# Nanobody substitutions against the replisome organizer

The target is the replisome organizer from Ligilactobacillus.

Target sequence: MARKRMISREVIETDNFYSLSKDAQALYLHLNINADDDGFVDNALMTCRMLGIKIAAINELVTLGYLIKVNNGVYLIRHWLLNNNKIPNDRYKESIYKEFLDNNIIYDEESENKIYELREPEEQEQDKH

Starting nanobody, numbered sequentially along the chain: EVQLVESGGGVVQPGGSLRLSCAASGFTFRLYALYWYRQAAGIERELIASIDVLGYTNYVDSVKGRFTISRDNSENTMYLQMNSLRAEDTGLYYCAALRINSFSPSGKDEPQYWGQGTLVTVSS

All structures and outcomes here are computed predictions, untested by experiment.

## Round 1: T to I at position 28, D to Q at position 52

This variant is a poorer predicted binder than the start, which remains the current lead. T28 in CDR1 only grazes target P121, whereas D52 in CDR2 rests against target N71 and hydrogen bonds to it. The longer glutamine may overshoot that partner, but the variant has no reliable pose to inspect.

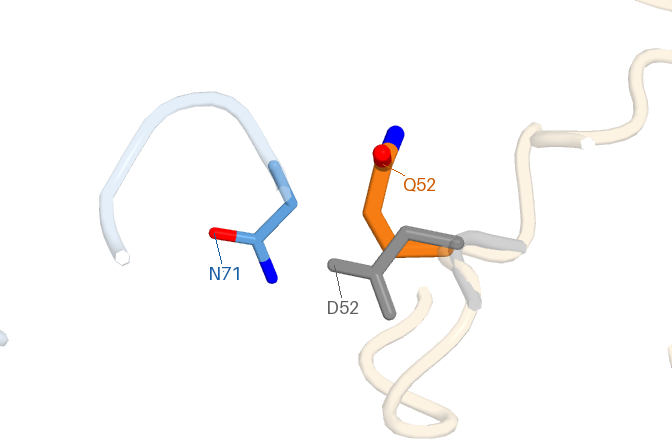
D to Q at position 52 beside target N71, overlaid on the earlier pose, with the old side chain gray, the new one orange and the target blue. Only one of the repeated predictions is pictured each time, with dashes for its possible hydrogen bonds; the text follows the consensus of the predictions, so the two can differ.

## Round 2: L to N at position 54, I to M at position 100

The pair underperforms in silico. In the current lead, L54 of CDR2 nestles among target V70, V74, Y97 and F100, while I100 of CDR3 meets target F100 and L118. The variant cannot be placed confidently, perhaps because a polar amide is costly to bury in this hydrophobic patch.

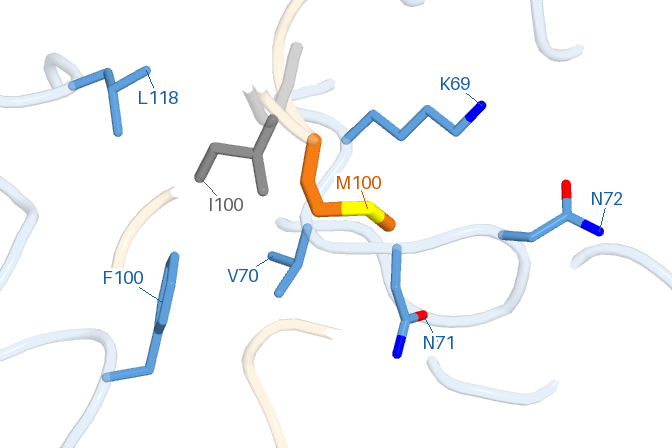
I to M at position 100, overlaid near target V70, F100 and L118.

## Round 3: R to Y at position 30, I to M at position 100

These substitutions are expected to hurt. R30 in CDR1 hydrogen bonds to target N104 and the backbone of N103, an arrangement a rigid tyrosine ring probably cannot copy. No dependable pose emerges, and the methionine may share the blame.

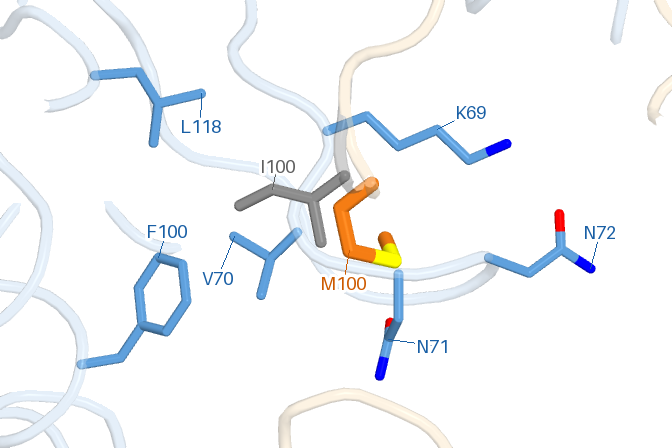
I to M at position 100, overlaid with target F100 and L118 nearby.

## Round 4: T to Y at position 28, N to W at position 101

The changes are predicted to destabilize the complex. Binder T28 is peripheral, but N101 in CDR3 lies against a target strand, touching I68 and hydrogen bonding to the K69 backbone through both main chain and side chain. Tryptophan removes that amide and may crowd the strand, although its placement is uncertain.

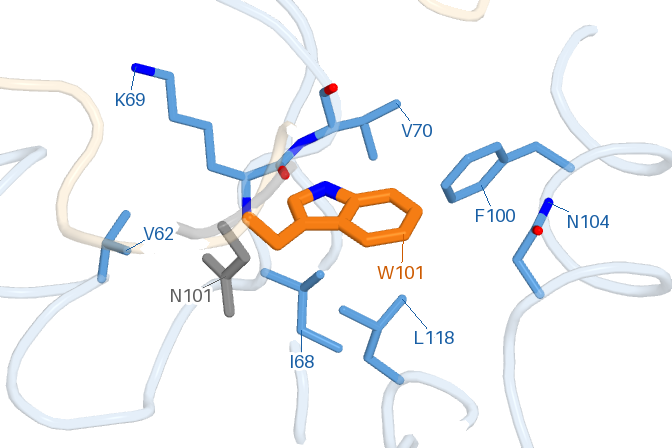
N to W at position 101, overlaid beside target I68, K69 and V70.

## Round 5: V to N at position 53, F to N at position 103

The result is a poorer predicted binder, with no trustworthy pose. Binder V53 normally contacts target V70 and F100, and binder F103 leans on T63 in a target helix. Both substitutions put polar groups where nonpolar ones make contact, which plausibly costs packing.

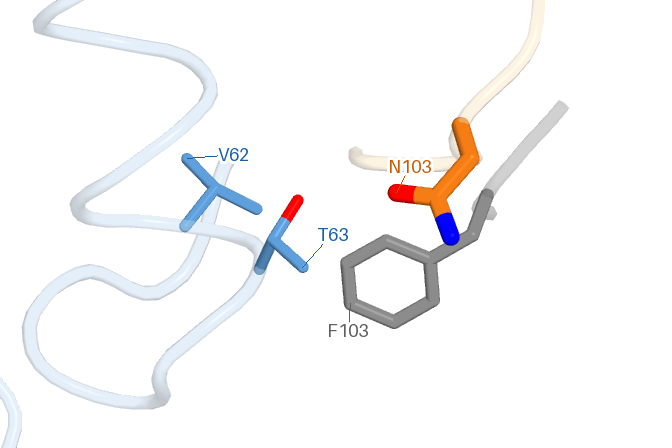
F to N at position 103, overlaid near target V62 and T63.

## Round 6: L to Y at position 54, R to Y at position 99

This combination underperforms in silico, so the start is still the current lead. R99 in CDR3 only brushes target L118, R119 and P121. With the new contacts unresolved, one guess is that tyrosine is too bulky for the hydrophobic site that binder L54 occupies.

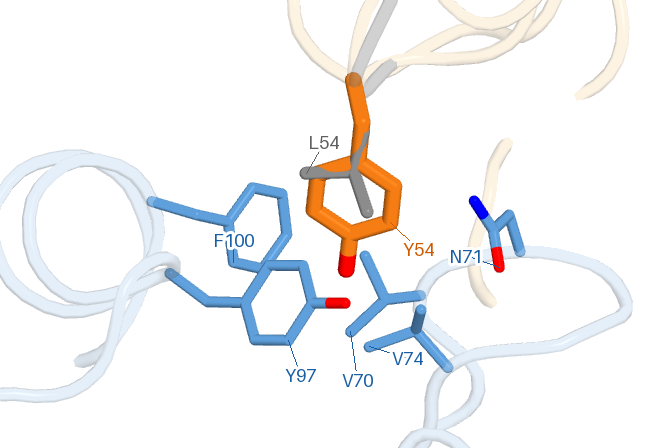
L to Y at position 54, overlaid among target V70, V74, Y97 and F100.

## Round 7: A to N at position 33, S to T at position 102

The variant is a better predicted binder and becomes the current lead, carrying both substitutions forward. In CDR1, A33 makes no consistent target contact, while N33 just reaches target V70. Binder position 102 has no steady partner before or after, and binder F103 leaves target T63 and now rests on N59. These small shifts do not explain the gain.

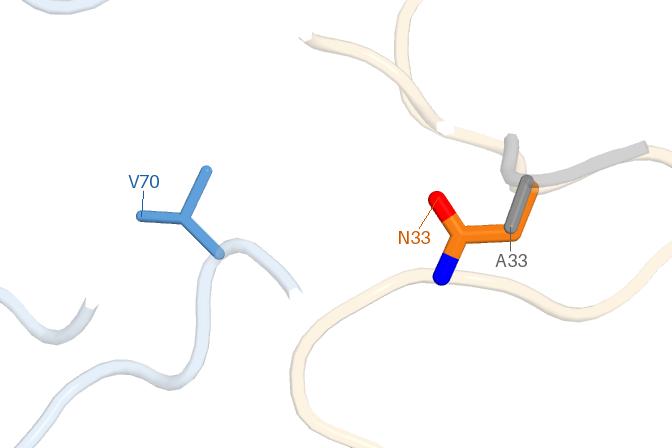
A to N at position 33, next to target V70.

## Round 8: N to L at position 101, F to W at position 103

Together these are expected to hurt badly, and the binding mode becomes uncertain. Leucine cannot supply the side-chain hydrogen bond from binder N101 to the backbone of target K69. Tryptophan also adds bulk where binder F103 meets target N59, so either could be responsible.

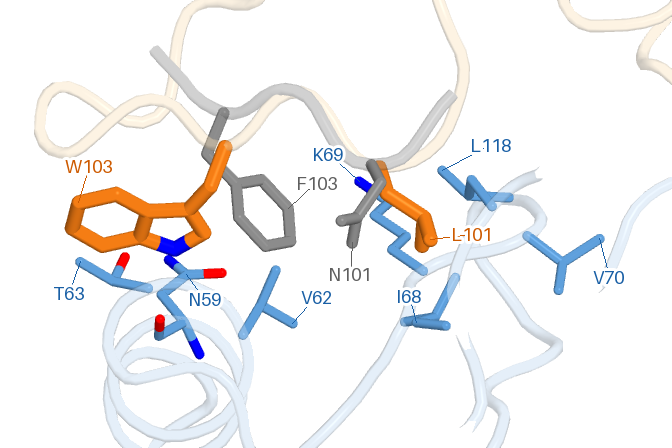
N to L at position 101 and F to W at position 103, overlaid near target N59, I68 and K69.

## Round 9: R to Y at position 30, N to T at position 101

This is a far poorer predicted binder than the current lead. The substitutions alter two hydrogen-bonding sites at once: binder R30 with target N103 and N104, and binder N101 with target K69. There is no convincing pose, but threonine, though polar, may be too short to stand in for asparagine.

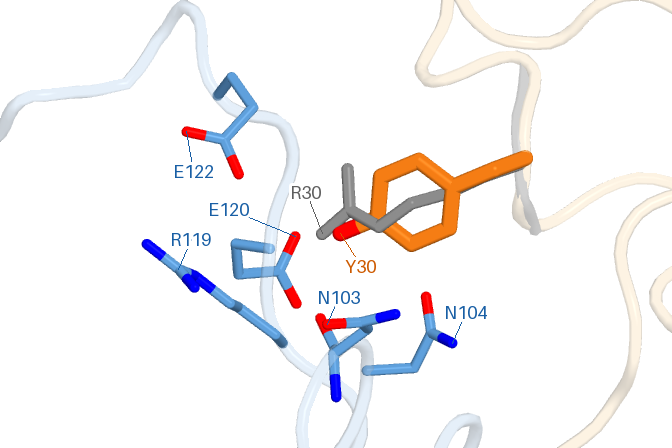
R to Y at position 30, overlaid near target N103, N104 and R119.

## Round 10: L to V at position 54, F to V at position 103

The variant performs about the same in silico, and neither substitution is kept. Binder V54 retains target Y97 and F100 but gives up V70 and V74, and binder V53 also loses target V70. In exchange, binder V103 touches target V62 as well as N59, binder N33 hydrogen bonds to the target V70 backbone, and binder D109 to target N72. The gains and losses may cancel.

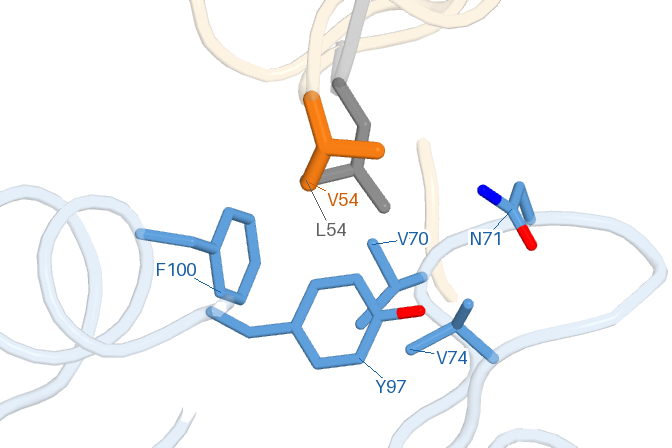
L to V at position 54, among target V70, V74, Y97 and F100.

## Round 11: R to K at position 30, L to Q at position 31

This CDR1 pair is predicted to destabilize the complex. Both original residues lie against target N104, and their replacements cannot be located reliably. Lysine keeps the charge but lacks arginine's spread of hydrogen-bond donors, while glutamine makes a nonpolar contact polar; either could matter.

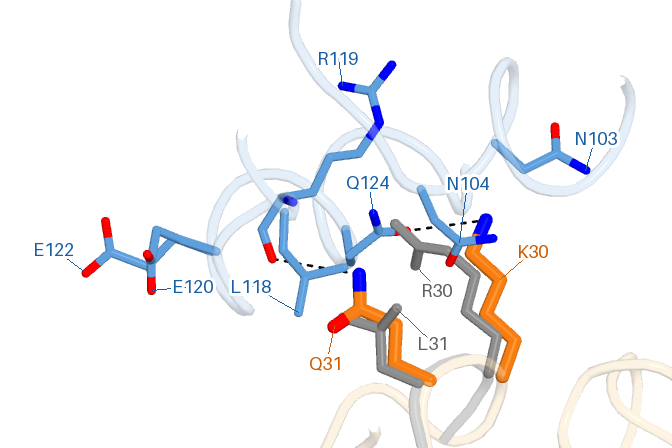
R to K at position 30 and L to Q at position 31, near target N103, N104 and L118.

## Round 12: L to R at position 31, Y to F at position 56

The design underperforms by a wide margin in silico and finds no settled pose. Y56 in CDR2 only skims target N71 and Y97, so losing its hydroxyl looks mild. Putting a long, charged side chain where binder L31 meets target N104 seems more disruptive, though the effects are not separated.

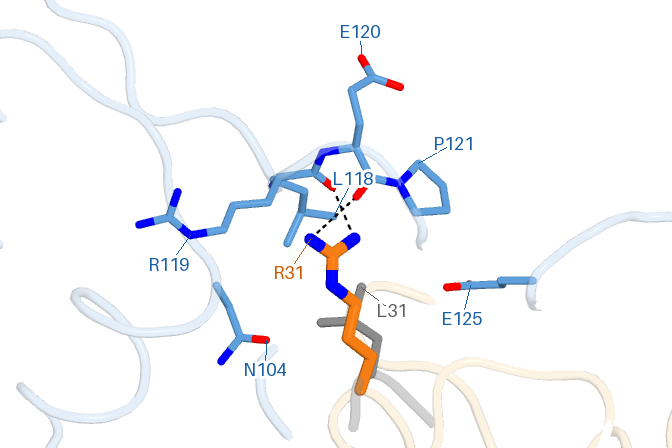
L to R at position 31, near target N104, L118 and R119.

## Round 13: R to S at position 30, V to Y at position 53

A much poorer predicted binder results. Serine is probably too short for the hydrogen bonds binder R30 makes with target N103 and N104, and tyrosine may not fit where binder V53 tucks against target V70 and F100. The modelled pose is too doubtful to confirm either idea.

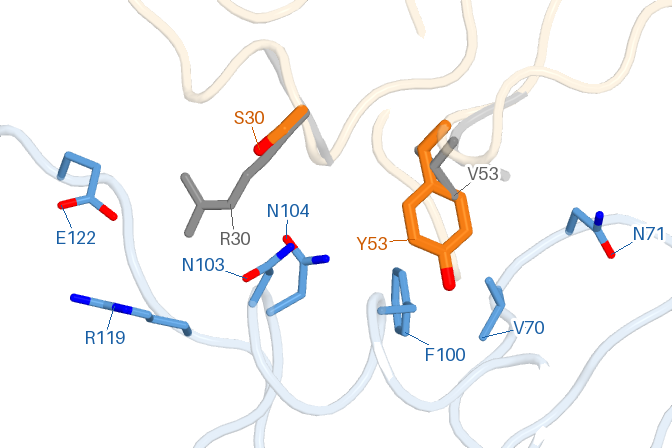
R to S at position 30 and V to Y at position 53, overlaid near target V70, F100, N103 and N104.

## Round 14: N to W at position 33, F to V at position 103

This variant far outperforms the current lead in silico and replaces it, with both substitutions kept. Where binder N33 hardly reaches target V70, W33 spreads across K69, V70 and N71 and hydrogen bonds to the V70 backbone. An indole suits an exposed strand, offering a broad face and a hydrogen-bond donor.

Binder V103 keeps target N59 and adds V62. The same valine brings no net gain in round 10, which hints at tryptophan as the larger contributor, but neither substitution is tested alone.

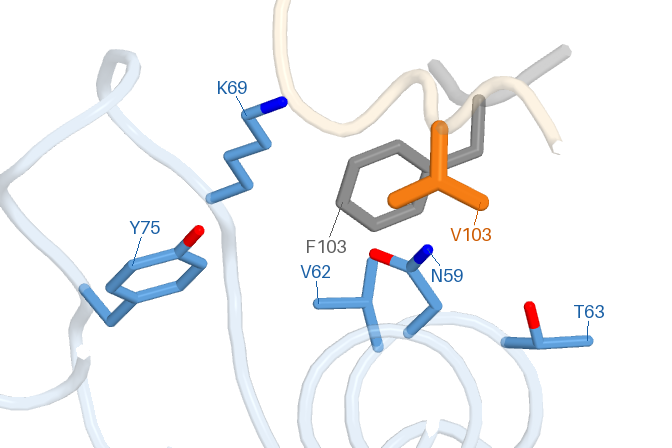
F to V at position 103, beside target N59, V62 and T63.

## Round 15: L to R at position 31, S to R at position 104

The two arginines are expected to hurt severely, and leave the pose undefined. Binder L31 now contacts target L118 as well as N104, while S104 in CDR3 merely grazes target N59. Arginine at position 31 may sacrifice that packing and add positive charge near target R119.

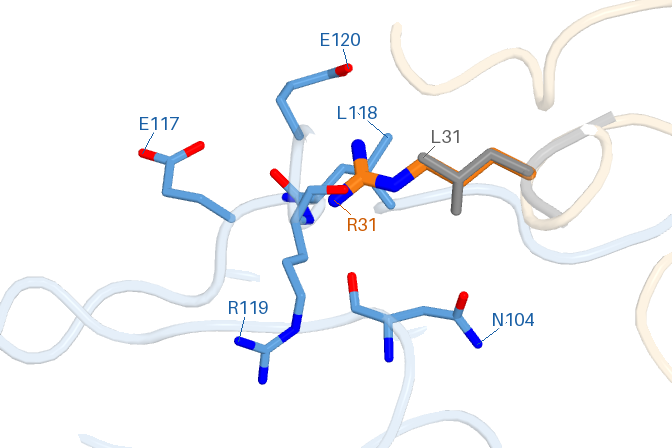
L to R at position 31, overlaid near target N104, L118 and R119.

## Round 16: R to S at position 30, L to P at position 54

These changes are predicted to destabilize the complex greatly. In the current lead, R30 hydrogen bonds to target N104 and the backbones of N103 and R119, a span serine is unlikely to cover. Proline may both distort CDR2 and underfill the leucine's site, though no credible pose shows this.

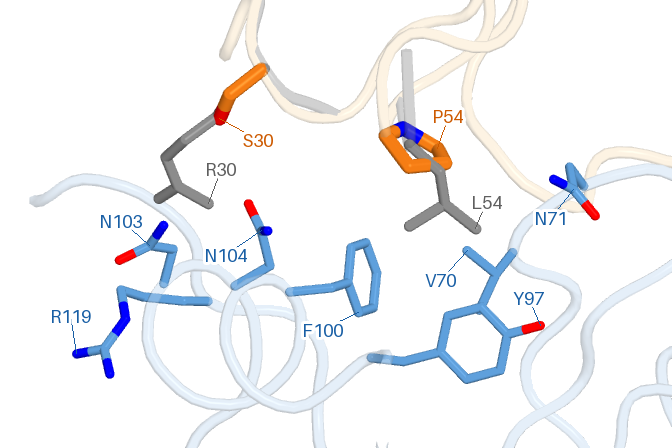
L to P at position 54 and R to S at position 30, overlaid near target Y97, F100, N103 and N104.

## Round 17: L to T at position 54, Y to L at position 56

This CDR2 variant is a far poorer predicted binder. The firm packing of binder L54 gives way to glancing contacts between T54 and target V70, N71, Y97 and F100. Binder L56 only brushes target N71, and binder V53 loses target V70. A new backbone hydrogen bond from binder S104 to target N59 apparently cannot make up for the loosened hydrophobic patch.

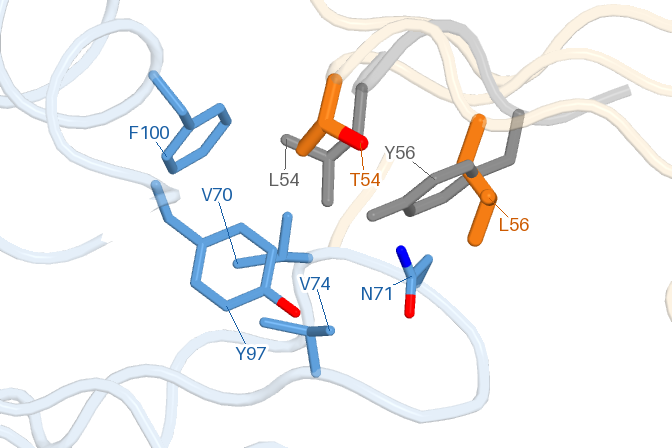
L to T at position 54 and Y to L at position 56, near target V70, N71, Y97 and F100.

## Round 18: R to S at position 30, W to P at position 33

The pair underperforms heavily in silico, and the current lead stands. Proline removes the indole that covers target K69 through N71, and serine removes the guanidinium that reaches target N103 and N104. Losing both probably explains why the nanobody has no clear placement.

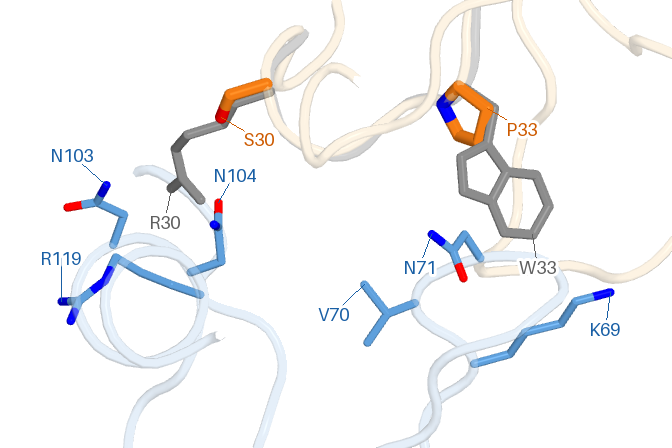
R to S at position 30 and W to P at position 33, overlaid near target K69, V70, N71 and N104.

## The final design and what the target favors

The best design overall comes from round 14 and is a far better predicted binder than the start, with a confidently modelled interface. It carries A to W at position 33, S to T at position 102 and F to V at position 103.

Final sequence: EVQLVESGGGVVQPGGSLRLSCAASGFTFRLYWLYWYRQAAGIERELIASIDVLGYTNYVDSVKGRFTISRDNSENTMYLQMNSLRAEDTGLYYCAALRINTVSPSGKDEPQYWGQGTLVTVSS

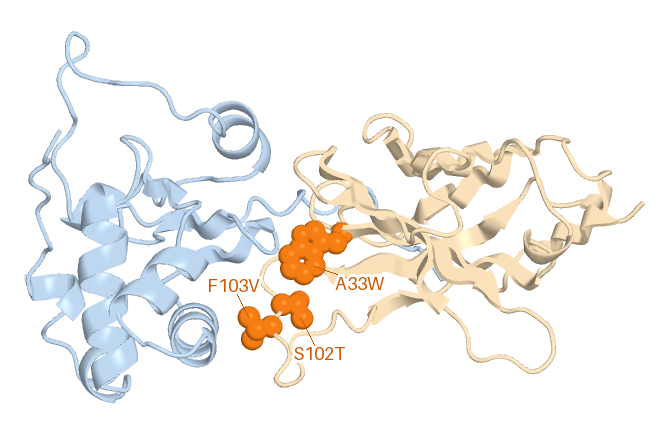
The final complex, with the target pale blue, the binder pale orange and side chains that differ from the start as orange spheres.

The predictions favor a hydrophobic center, with binder V53, L54 and I100 covering target V70, V74, Y97, F100 and L118, and binder L31 alongside. Along the target strand, they favor a broad aromatic hydrogen-bond donor at binder position 33, an asparagine at 101 to engage the K69 backbone, and an aspartate at 52 facing N71. At the edges, binder R30 supplies far-reaching hydrogen bonds despite the like charge of target R119, binder R99 forms a salt bridge with target E120, and a compact valine at 103 suffices against target N59 and V62.

Because every substitution comes paired with another, preferences at single positions are inferences. With that caution, the predictions argue against polar residues or large rings at binder positions 53 and 54, proline at 33 or 54, polar or charged residues at 31, and giving up the hydrogen-bonding side chains of R30 and N101.